Our target is an IDEAL domain-containing protein from Bacillales.

Target sequence: MEWPNFYSNTYGTNNQQVSGLLSEMLIDEQVRLYRKRTLYQEIDEALAEKDKERFLVLTNELREIMAYEAT

Starting antibody Fv, with heavy (HC) and light (LC) chains each numbered sequentially: VH: EVQLQQSGTVLARPGTSVKMSCKASGYIFTDFDMHWVKQRPGQGLEWIGSIDPENGKTNYKQKFKGKAKLTAVTSASTAYMEVNSLTNEDSAVYYCTRDFLGPVLDYWGQGTLVTVSA VL: DIQMTQTTSSLSASLGDRVTIGCRASQDVDDYLNWYQQKPDGAVRLLIYYADLLESGVPSRFSGSGSGTHFSLTISNLEQEDIGTYFCHQSRSLPWTFGSGTKLEIK

A model of the two together, with the target as the first chain:
């Protein structure tokens, strides 16, 4: 029973079998909230530049974050 | 799911005021502007104005300045519109609708019918 | 103010038809042109935004095209549920304005 192994057992198992979806959902409320704020600015830029492809990608990402927030 | 639930039908006398509500759910209320749209019977859609619920800042179509007043109560996730000095021309269905970052109104309330008659 | 014109006020078509509804802006609105459907009971929903992007949950038989001042909404394989009035909307500049609507009826 080695306490130094606490992180290695957790990370080893989780990295191999836990999907990226679970990792995204659990880790990063603060990163997700920061990303949402930067998304507003980037969407404004895409509109000003008339970059429809970028606008669609960014707004889809924002809608995913917002759907997650509603749960 | 995003929902905008509007208050019920209003029967009003000329010269009075009406205040209607739009309760938002399924998203963070302060993230997006709320717009209001008027539709007279058998007519098209007319934009009234918008409110930024975070700071209360409003925009109005010129003809509605002084006629309509938009407010929001963030703690209740509810936007309000008051229409004063009612006349027959104010008989309409009024919609609230969410501004999705400036190019589009992506969710609409069910509408509030206001009928003004003597 | 930018005027939005839908020259066809009503349109009658058969199930399975392809219909096209036009919309013209009095000034260049780039791609800031959206389409809404109003059902007979008054319910309004978004169909197409940014000229040609399909809203989530809207059937792919709806499509938009155009840019600048001339736009169209196409409904392929018309179904009974498509009865309603269709409005274009410019979001380029305030005040935001709508077309007068095109009422679609099924024969």
């Amino acid at each position: 029973m080695e306490w130094p192994n606490f992180y290695s057992n957790t990370y080893g198992t989780n990295n191999q079998q836990v999907s990226g979806l679970l990792s995204e959902m659990l880790i990063d409320e603060q990163v997700r909230l920061y990303r949402k704020r930067t998304l507003y600015q980037e969407i404004d830029e895409a509109l000003a530049e008339k970059d429809k492809e970028r606008f669609l990608v960014l707004t889809n990402e924002l809608r995913e974050i917002m759907a997650y927030e509603a749960t | 799911e995003v929902q905008l639930q509007q208050s019920g039908t209003v029967l009003a006398r000329p010269g009075t005021s009406v205040k209607m509500s739009c309760k938002a759910s399924g998203y963070i209320f302060t993230d997006f502007d709320m717009h209001w749209v008027k539709q007279r019977p058998g007519q098209g859609l007319e934009w009234i104005g918008s409110i930024d619920p975070e700071n209360g800042k409003t925009n109005y179509k010129q003809k509605f300045k002084g006629k309509a007043k938009l407010t929001a109560v963030t703690s209740a996730s509810t936007a309000y519109m008051e229409v004063n000095s009612l006349t027959n021309e104010d008989s309409a269905v009024y919609y609230c609708t969410r501004d999705f970052l400036g190019p589009v109104l992506d969710y609409w309330g069910q509408g509030t019918l206001v009928t003004v008659s003597a | 103010d930018i005027q939005m014109t839908q020259t066809t006020s009503s349109l009658s078509a058969s199930l399975g038809d392809r219909v096209t509804i036009g919309c013209r802006a009095s000034q260049d609105v780039d791609d800031y042109l959206n389409w809404y459907q109003q059902k007979p009971d008054g319910a309004v929903r978004l169909l197409i935004y940014y000229a040609d992007l399909l809203e989530s949950g809207v059937p792919s038989r709806f499509s938009g095209s155009g840019s600048g001042t001339h736009f169209s909404l196409t409904i392929s394989n018309l179904e009974q549920e498509d009865i309603g009035t269709y409005f274009c909307h410019q979001s380029r500049s305030l005040p935001w304005t709508f077309g007068s609507g095109t009422k679609l009826e099924i024969k």

Every structure and binding change here comes from a computer prediction, not from the lab.

## Round 1: HC 28, LC 49 and LC 53

The predicted effect of HC I28W, LC Y49D and LC L53Q on binding is negative. In the parent, our best design so far, HC Ile28 rests against the target's Glu69, LC Tyr49 against its Phe55, and LC Leu53 against its Lys52 and Phe55. The variant has no reliable pose. Two polar replacements beside Phe55 may cost hydrophobic contact, but we cannot separate the edits.

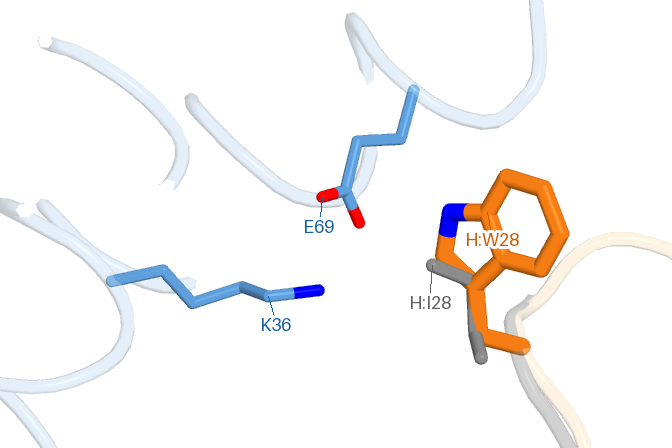
HC I28W overlaid on the parent's pose near target Lys36 and Glu69, with the old side chain gray, the new one orange and the target blue. Here and below, any dashes link polar atoms that lie close in one sampled model; the text follows the consensus of the predictions, so the two can differ.

## Round 2: HC 100, HC 103 and LC 50

For HC F100Y, HC P103M and LC Y50T, the predicted outcome is a loss of affinity. HC Phe100 normally lies against target Thr59, Leu62 and Arg63, and HC Pro103 against Phe55. LC Tyr50 covers target Leu47, Lys52 and Phe55 and makes a backbone hydrogen bond with Lys52. Threonine could hardly span that surface, though with three edits and an uncertain pose, the cause stays open.

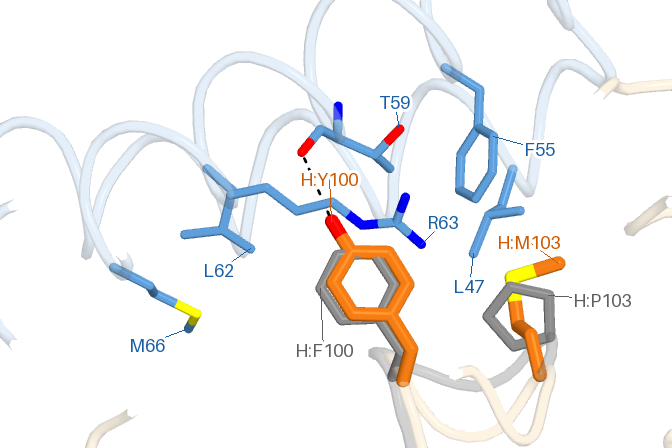
HC F100Y and P103M with target Leu47, Phe55, Thr59, Leu62, Arg63 and Met66.

## Round 3: LC 49

Introduced alone, LC Y49D is a predicted setback for binding. This framework tyrosine leans on the target's Phe55, and with aspartate the complex has no dependable pose. Perhaps a charge is costly so close to a hydrophobic ring.

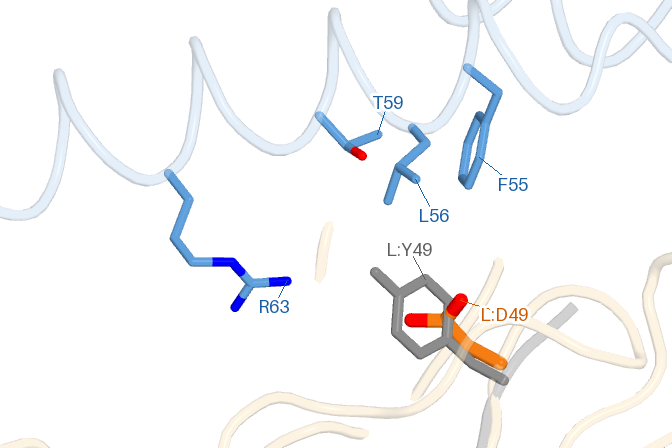
LC Y49D with target Phe55, Leu56, Thr59 and Arg63.

## Round 4: HC 32 and HC 100

The computed effect of HC F32D with HC F100Q is negative. We lose one ring from the target's Met66 and another from its Thr59, Leu62 and Arg63, and no convincing pose remains. Polar side chains probably cover this helical face poorly.

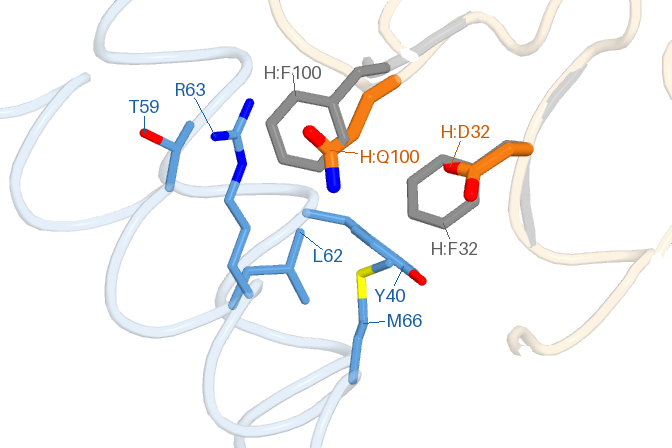
HC F100Q and F32D overlaid on the parent's pose, with target Tyr40, Thr59, Leu62, Arg63 and Met66.

## Round 5: HC 104, LC 31 and LC 94

For HC V104M, LC D31E and LC L94T, the prediction is a gain of affinity. LC Glu31 keeps the salt bridge that aspartate made with target Lys52. HC Met104 grazes target Arg63, where valine had no steady contact, and LC 94 has none before or after. Meanwhile, HC Leu101 loses target Leu62, and LC Leu53 loses Phe55. These contacts don't explain the gain or single out an edit. All three enter the new parent.

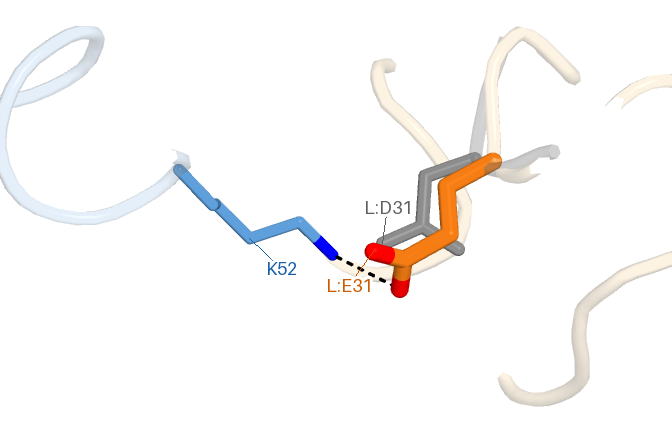
LC D31E with target Lys52.

## Round 6: LC 32, LC 50 and LC 53

Introduced together, LC Y32N, Y50D and L53F are a major predicted setback. In the parent, both tyrosines press on the target's Leu47, with LC Tyr32 also hydrogen-bonding to its backbone, while LC Leu53 meets target Lys52 and Leu56. The variant cannot be placed with confidence. Stripping two rings from Leu47 is a plausible cause, but the larger residue at LC 53 may contribute.

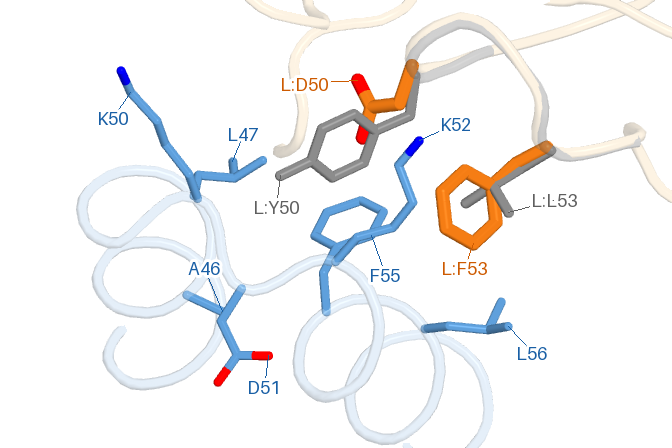
LC Y50D and L53F overlaid on the parent's pose, near target Leu47, Lys52, Phe55 and Leu56.

## Round 7: HC 100 and LC 30

The predicted effect of HC F100D with LC D30E is strongly negative. HC Phe100 sits on target Thr59 and Arg63, and LC Asp30 forms a salt bridge with target Lys50. No trustworthy pose survives. Since D30E keeps its charge, the missing ring is the likelier suspect, even with an arginine nearby for the new aspartate.

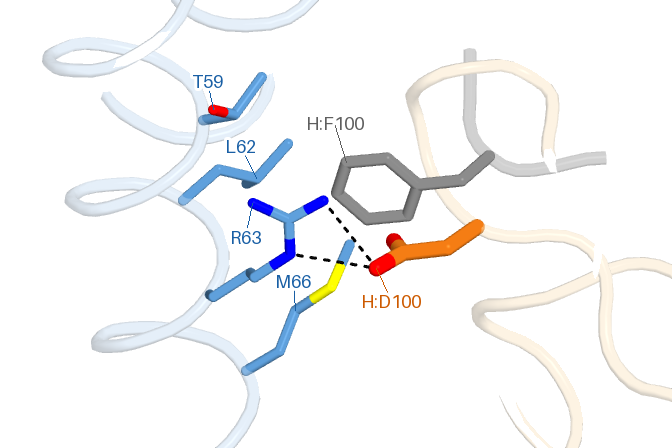
HC F100D with target Thr59, Leu62, Arg63 and Met66.

## Round 8: HC 103

For HC P103I, the predicted outcome is higher affinity. Proline reaches only the target's Phe55, whereas isoleucine reaches Leu47 too, apparently filling this hydrophobic patch better. The rest of CDR-H3 adjusts: HC Leu101 gains target Phe55 and Thr59, and HC Phe100 trades Thr59 for Met66. We carry this edit forward.

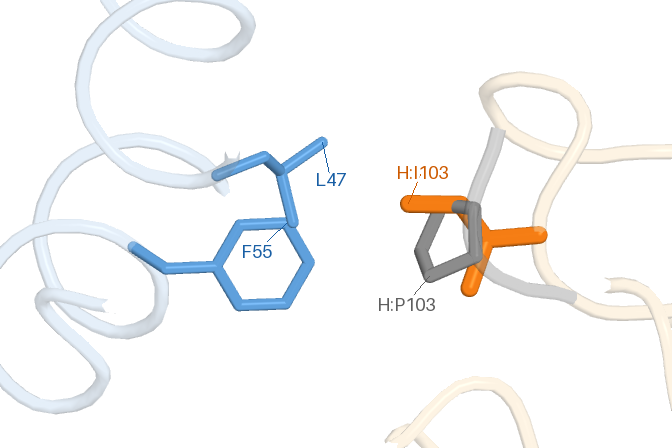
HC P103I with target Leu47 and Phe55.

## Round 9: HC 101

Introduced into this parent, HC L101F is a large setback for predicted binding. The leucine nestles among target Tyr40, Ile43, Phe55 and Thr59, and phenylalanine yields no reliable pose. Both are hydrophobic, so the problem is probably shape: a broad, rigid ring may not fit here.

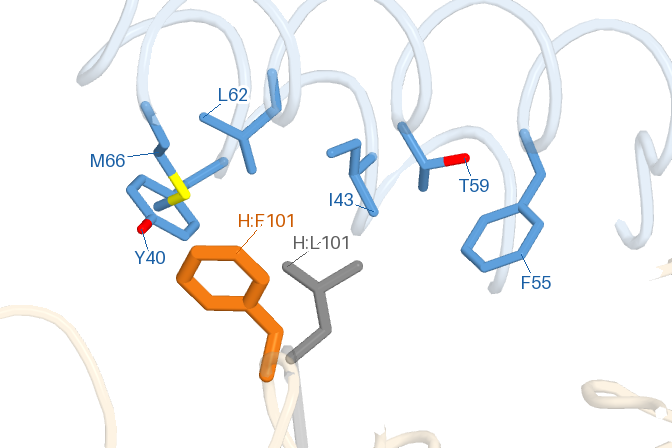
HC L101F overlaid on the parent's pose, among target Tyr40, Ile43, Phe55, Thr59, Leu62 and Met66.

## Round 10: HC 26 and LC 31

The modelled effect of HC G26Y with LC E31Y on binding is negative. HC Gly26 only brushes the target's Ala70, but LC Glu31 lies along its Lys52 and forms a salt bridge. Neither tyrosine finds a lasting contact. The lost charge pair is the simplest explanation, although this round doesn't isolate it.

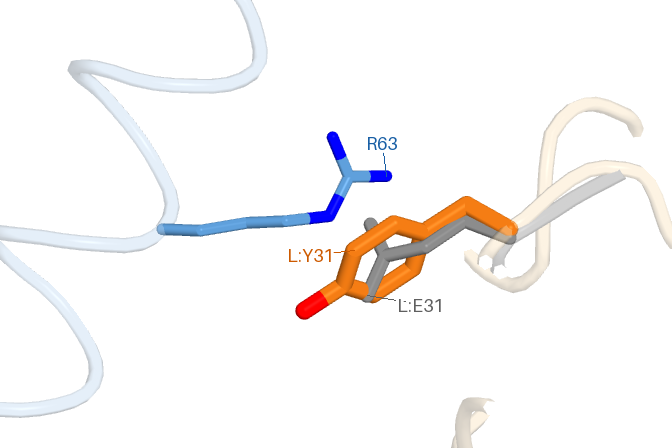
LC E31Y, with the parent laid onto the new pose and target Arg63 drawn.

## Round 11: HC 31

For HC D31S, we get a predicted loss of affinity. This CDR-H1 aspartate pairs with target Lys36 while sitting near the like charge of Glu69. Serine makes no steady contact, removing both attraction and repulsion. The salt bridge seems to be worth more than the repulsion costs.

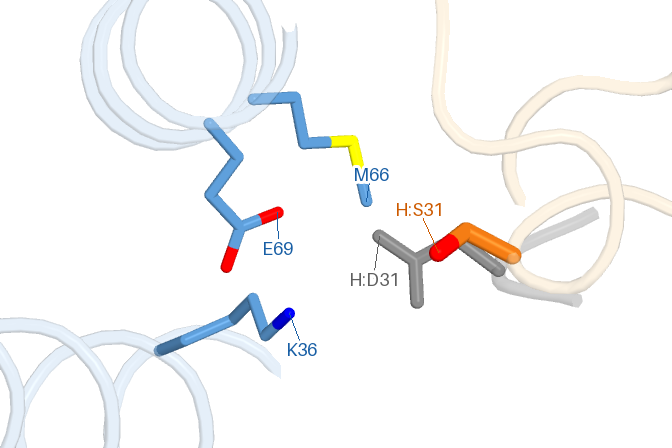
HC D31S with target Lys36, Met66 and Glu69.

## Round 12: LC 32

Introduced into the parent, LC Y32R is a setback for computed binding. Tyrosine and arginine both just skim the target's Leu47, so the local contact explains little. CDR-H3 shifts, however: HC Leu101 exchanges target Phe55 and Thr59 for Leu62, and HC Phe100 moves from Met66 to Thr59. A positive charge may also be unwelcome near the target's Lys50 and Lys52.

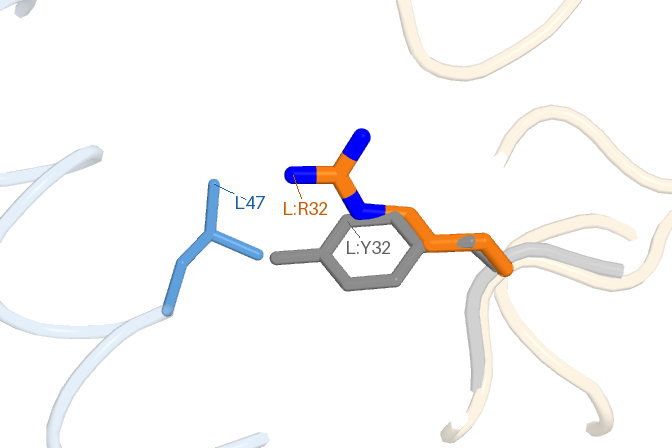
LC Y32R with target Leu47.

## Round 13: HC 101

The predicted effect of HC L101P is sharply negative. Proline keeps target Phe55 but gives up leucine's contacts with Tyr40, Ile43 and Thr59, and HC Phe100 slips from Met66 to Thr59. Proline is probably too short to reach across the site, and it may also constrain the loop.

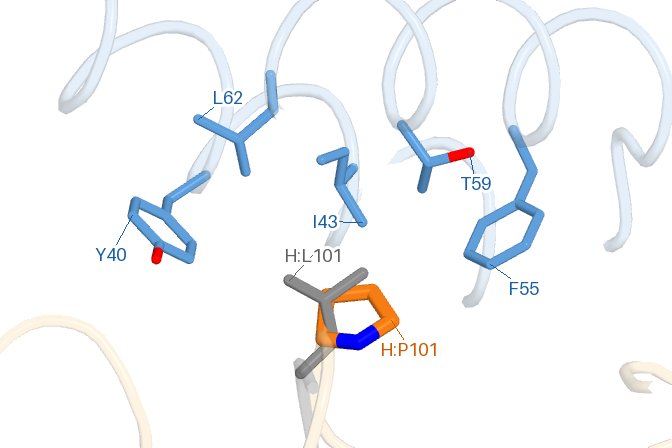
HC L101P with target Tyr40, Ile43, Phe55, Thr59 and Leu62.

## Round 14: HC 101 and HC 103

For HC L101G with HC I103V, the predicted outcome is a large loss of affinity. Glycine removes the side chain that reaches target Tyr40 and Ile43, and valine shortens the one against Leu47 and Phe55. The pose becomes uncertain. Both edits plausibly leave hydrophobic space unfilled, but we can't apportion the loss.

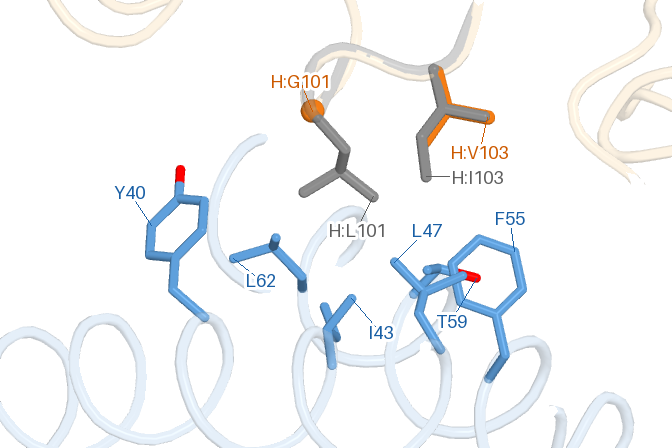
HC L101G and I103V overlaid on the parent's pose, with target Tyr40, Ile43, Leu47, Phe55, Thr59 and Leu62.

## Round 15: LC 53

Introduced by itself, LC L53Q is a severe predicted setback. This CDR-L2 leucine touches target Phe55 and Leu56, while glutamine keeps only Leu56. The effect spreads: LC Tyr49 and HC Leu101 also lose Phe55, the latter picking up Leu62, and LC Tyr50 loses its hydrogen bond with Lys52. The leucine appears to hold together a whole cluster around the target's ring.

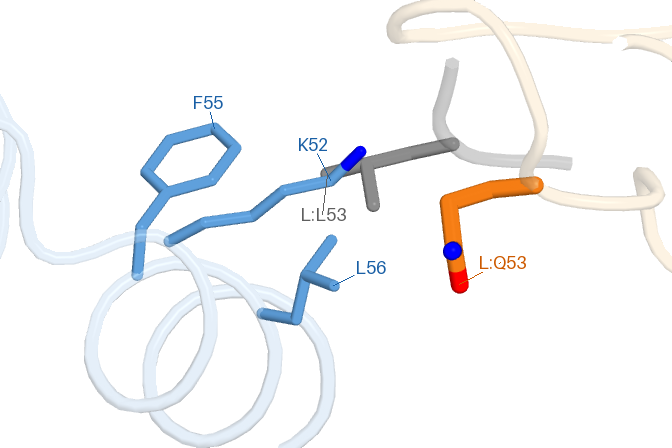
LC L53Q with target Lys52, Phe55 and Leu56.

## Round 16: HC 32 and LC 49

The predicted effect of HC F32Y with LC Y49N on binding is positive. HC Tyr32 keeps phenylalanine's contact with target Met66, while LC Asn49 only grazes Phe55, where tyrosine rested firmly. HC Asp106 gains a salt bridge to target Arg63, which may outweigh HC Phe100 losing Met66 and HC Leu101 losing Thr59. Neither edit gets sole credit, and both join the parent. Evidently LC 49 can do without a ring here, which suggests that aspartate's charge was the trouble in round 3.

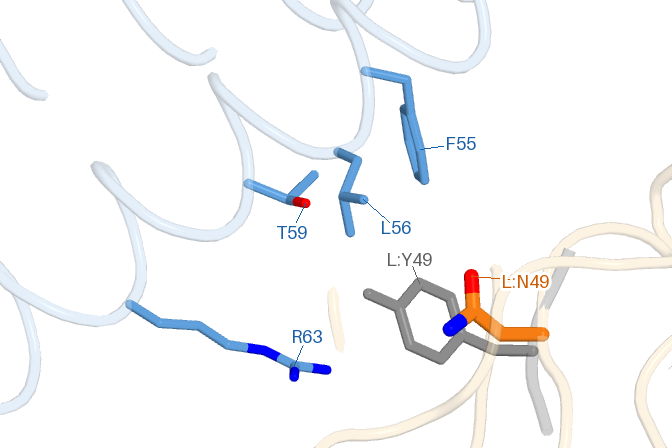
LC Y49N with target Phe55, Leu56, Thr59 and Arg63.

## Round 17: HC 100

For HC F100S, the prediction is a steep loss of affinity. The ring spans target Thr59, Leu62 and Arg63, and with serine no credible pose emerges. This time the edit stands alone, supporting the inference that this position needs a large nonpolar surface.

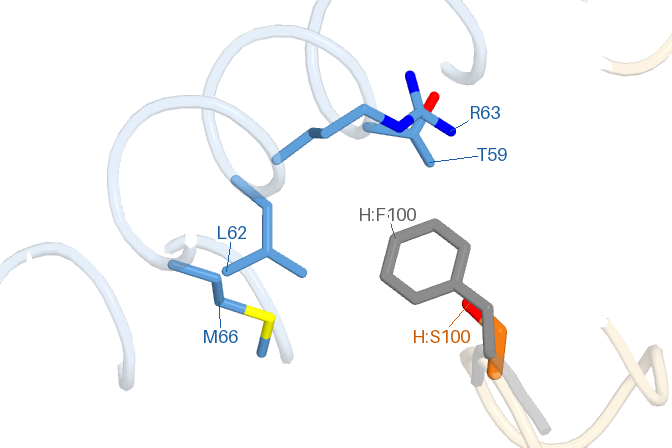
HC F100S with target Thr59, Leu62, Arg63 and Met66.

## Round 18: HC 101

Introduced into the current parent, HC L101F is again a major predicted setback. Leucine now contacts target Tyr40, Ile43 and Phe55, and the ring once more leaves the pose unresolved. With proline and glycine in mind, this site seems to reject both too much bulk and too little.

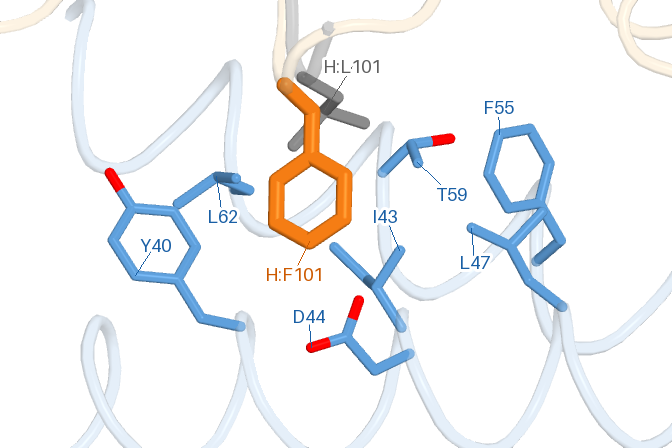
HC L101F with target Tyr40, Ile43, Asp44, Leu47, Phe55, Thr59 and Leu62.

## What this target wants

The best design comes from round 16 and carries HC F32Y, P103I and V104M with LC D31E, Y49N and L94T. Its predicted binding is far better than that of the starting design, with moderate confidence in the interface.

Final sequence: VH: EVQLQQSGTVLARPGTSVKMSCKASGYIFTDYDMHWVKQRPGQGLEWIGSIDPENGKTNYKQKFKGKAKLTAVTSASTAYMEVNSLTNEDSAVYYCTRDFLGIMLDYWGQGTLVTVSA VL: DIQMTQTTSSLSASLGDRVTIGCRASQDVDEYLNWYQQKPDGAVRLLINYADLLESGVPSRFSGSGSGTHFSLTISNLEQEDIGTYFCHQSRSTPWTFGSGTKLEIK

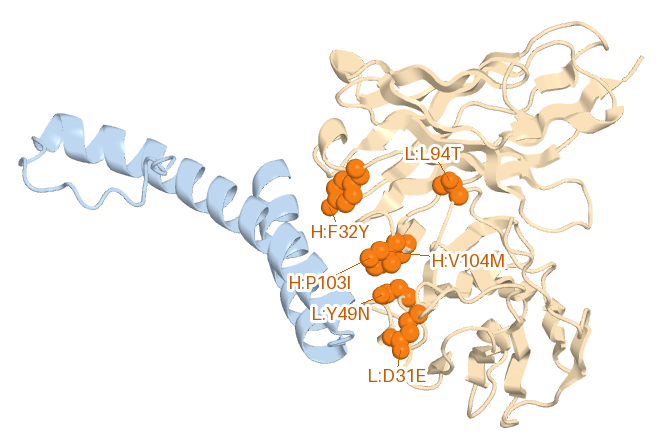
The final complex, with the target pale blue, the binder pale orange and side chains that differ from the start as orange spheres.

The predictions favor a closely fitted hydrophobic center. That means leucine at HC 101 against target Tyr40, Ile43 and Phe55, isoleucine at HC 103 against Leu47 and Phe55, and leucine at LC 53 against Phe55. Phenylalanine at HC 100 covers target Thr59, Leu62 and Arg63. The best design also has rings at HC 32, on target Met66, and at LC 32 and 50, on Leu47, though HC 32 and LC 50 were never changed alone.

Around that center, the predictions favor acids facing the target's basic residues: HC Asp31 for Lys36, LC Glu31 and Asp52 for Lys52, and HC Asp106 and LC Glu55 for Arg63. Of these, only HC Asp31 was tested in isolation.

They argue against small polar residues at HC 100, a ring or a shortened side chain at HC 101, glutamine at LC 53, aspartate at LC 49 and arginine at LC 32, and against giving up the salt bridge from HC 31 to the target's Lys36.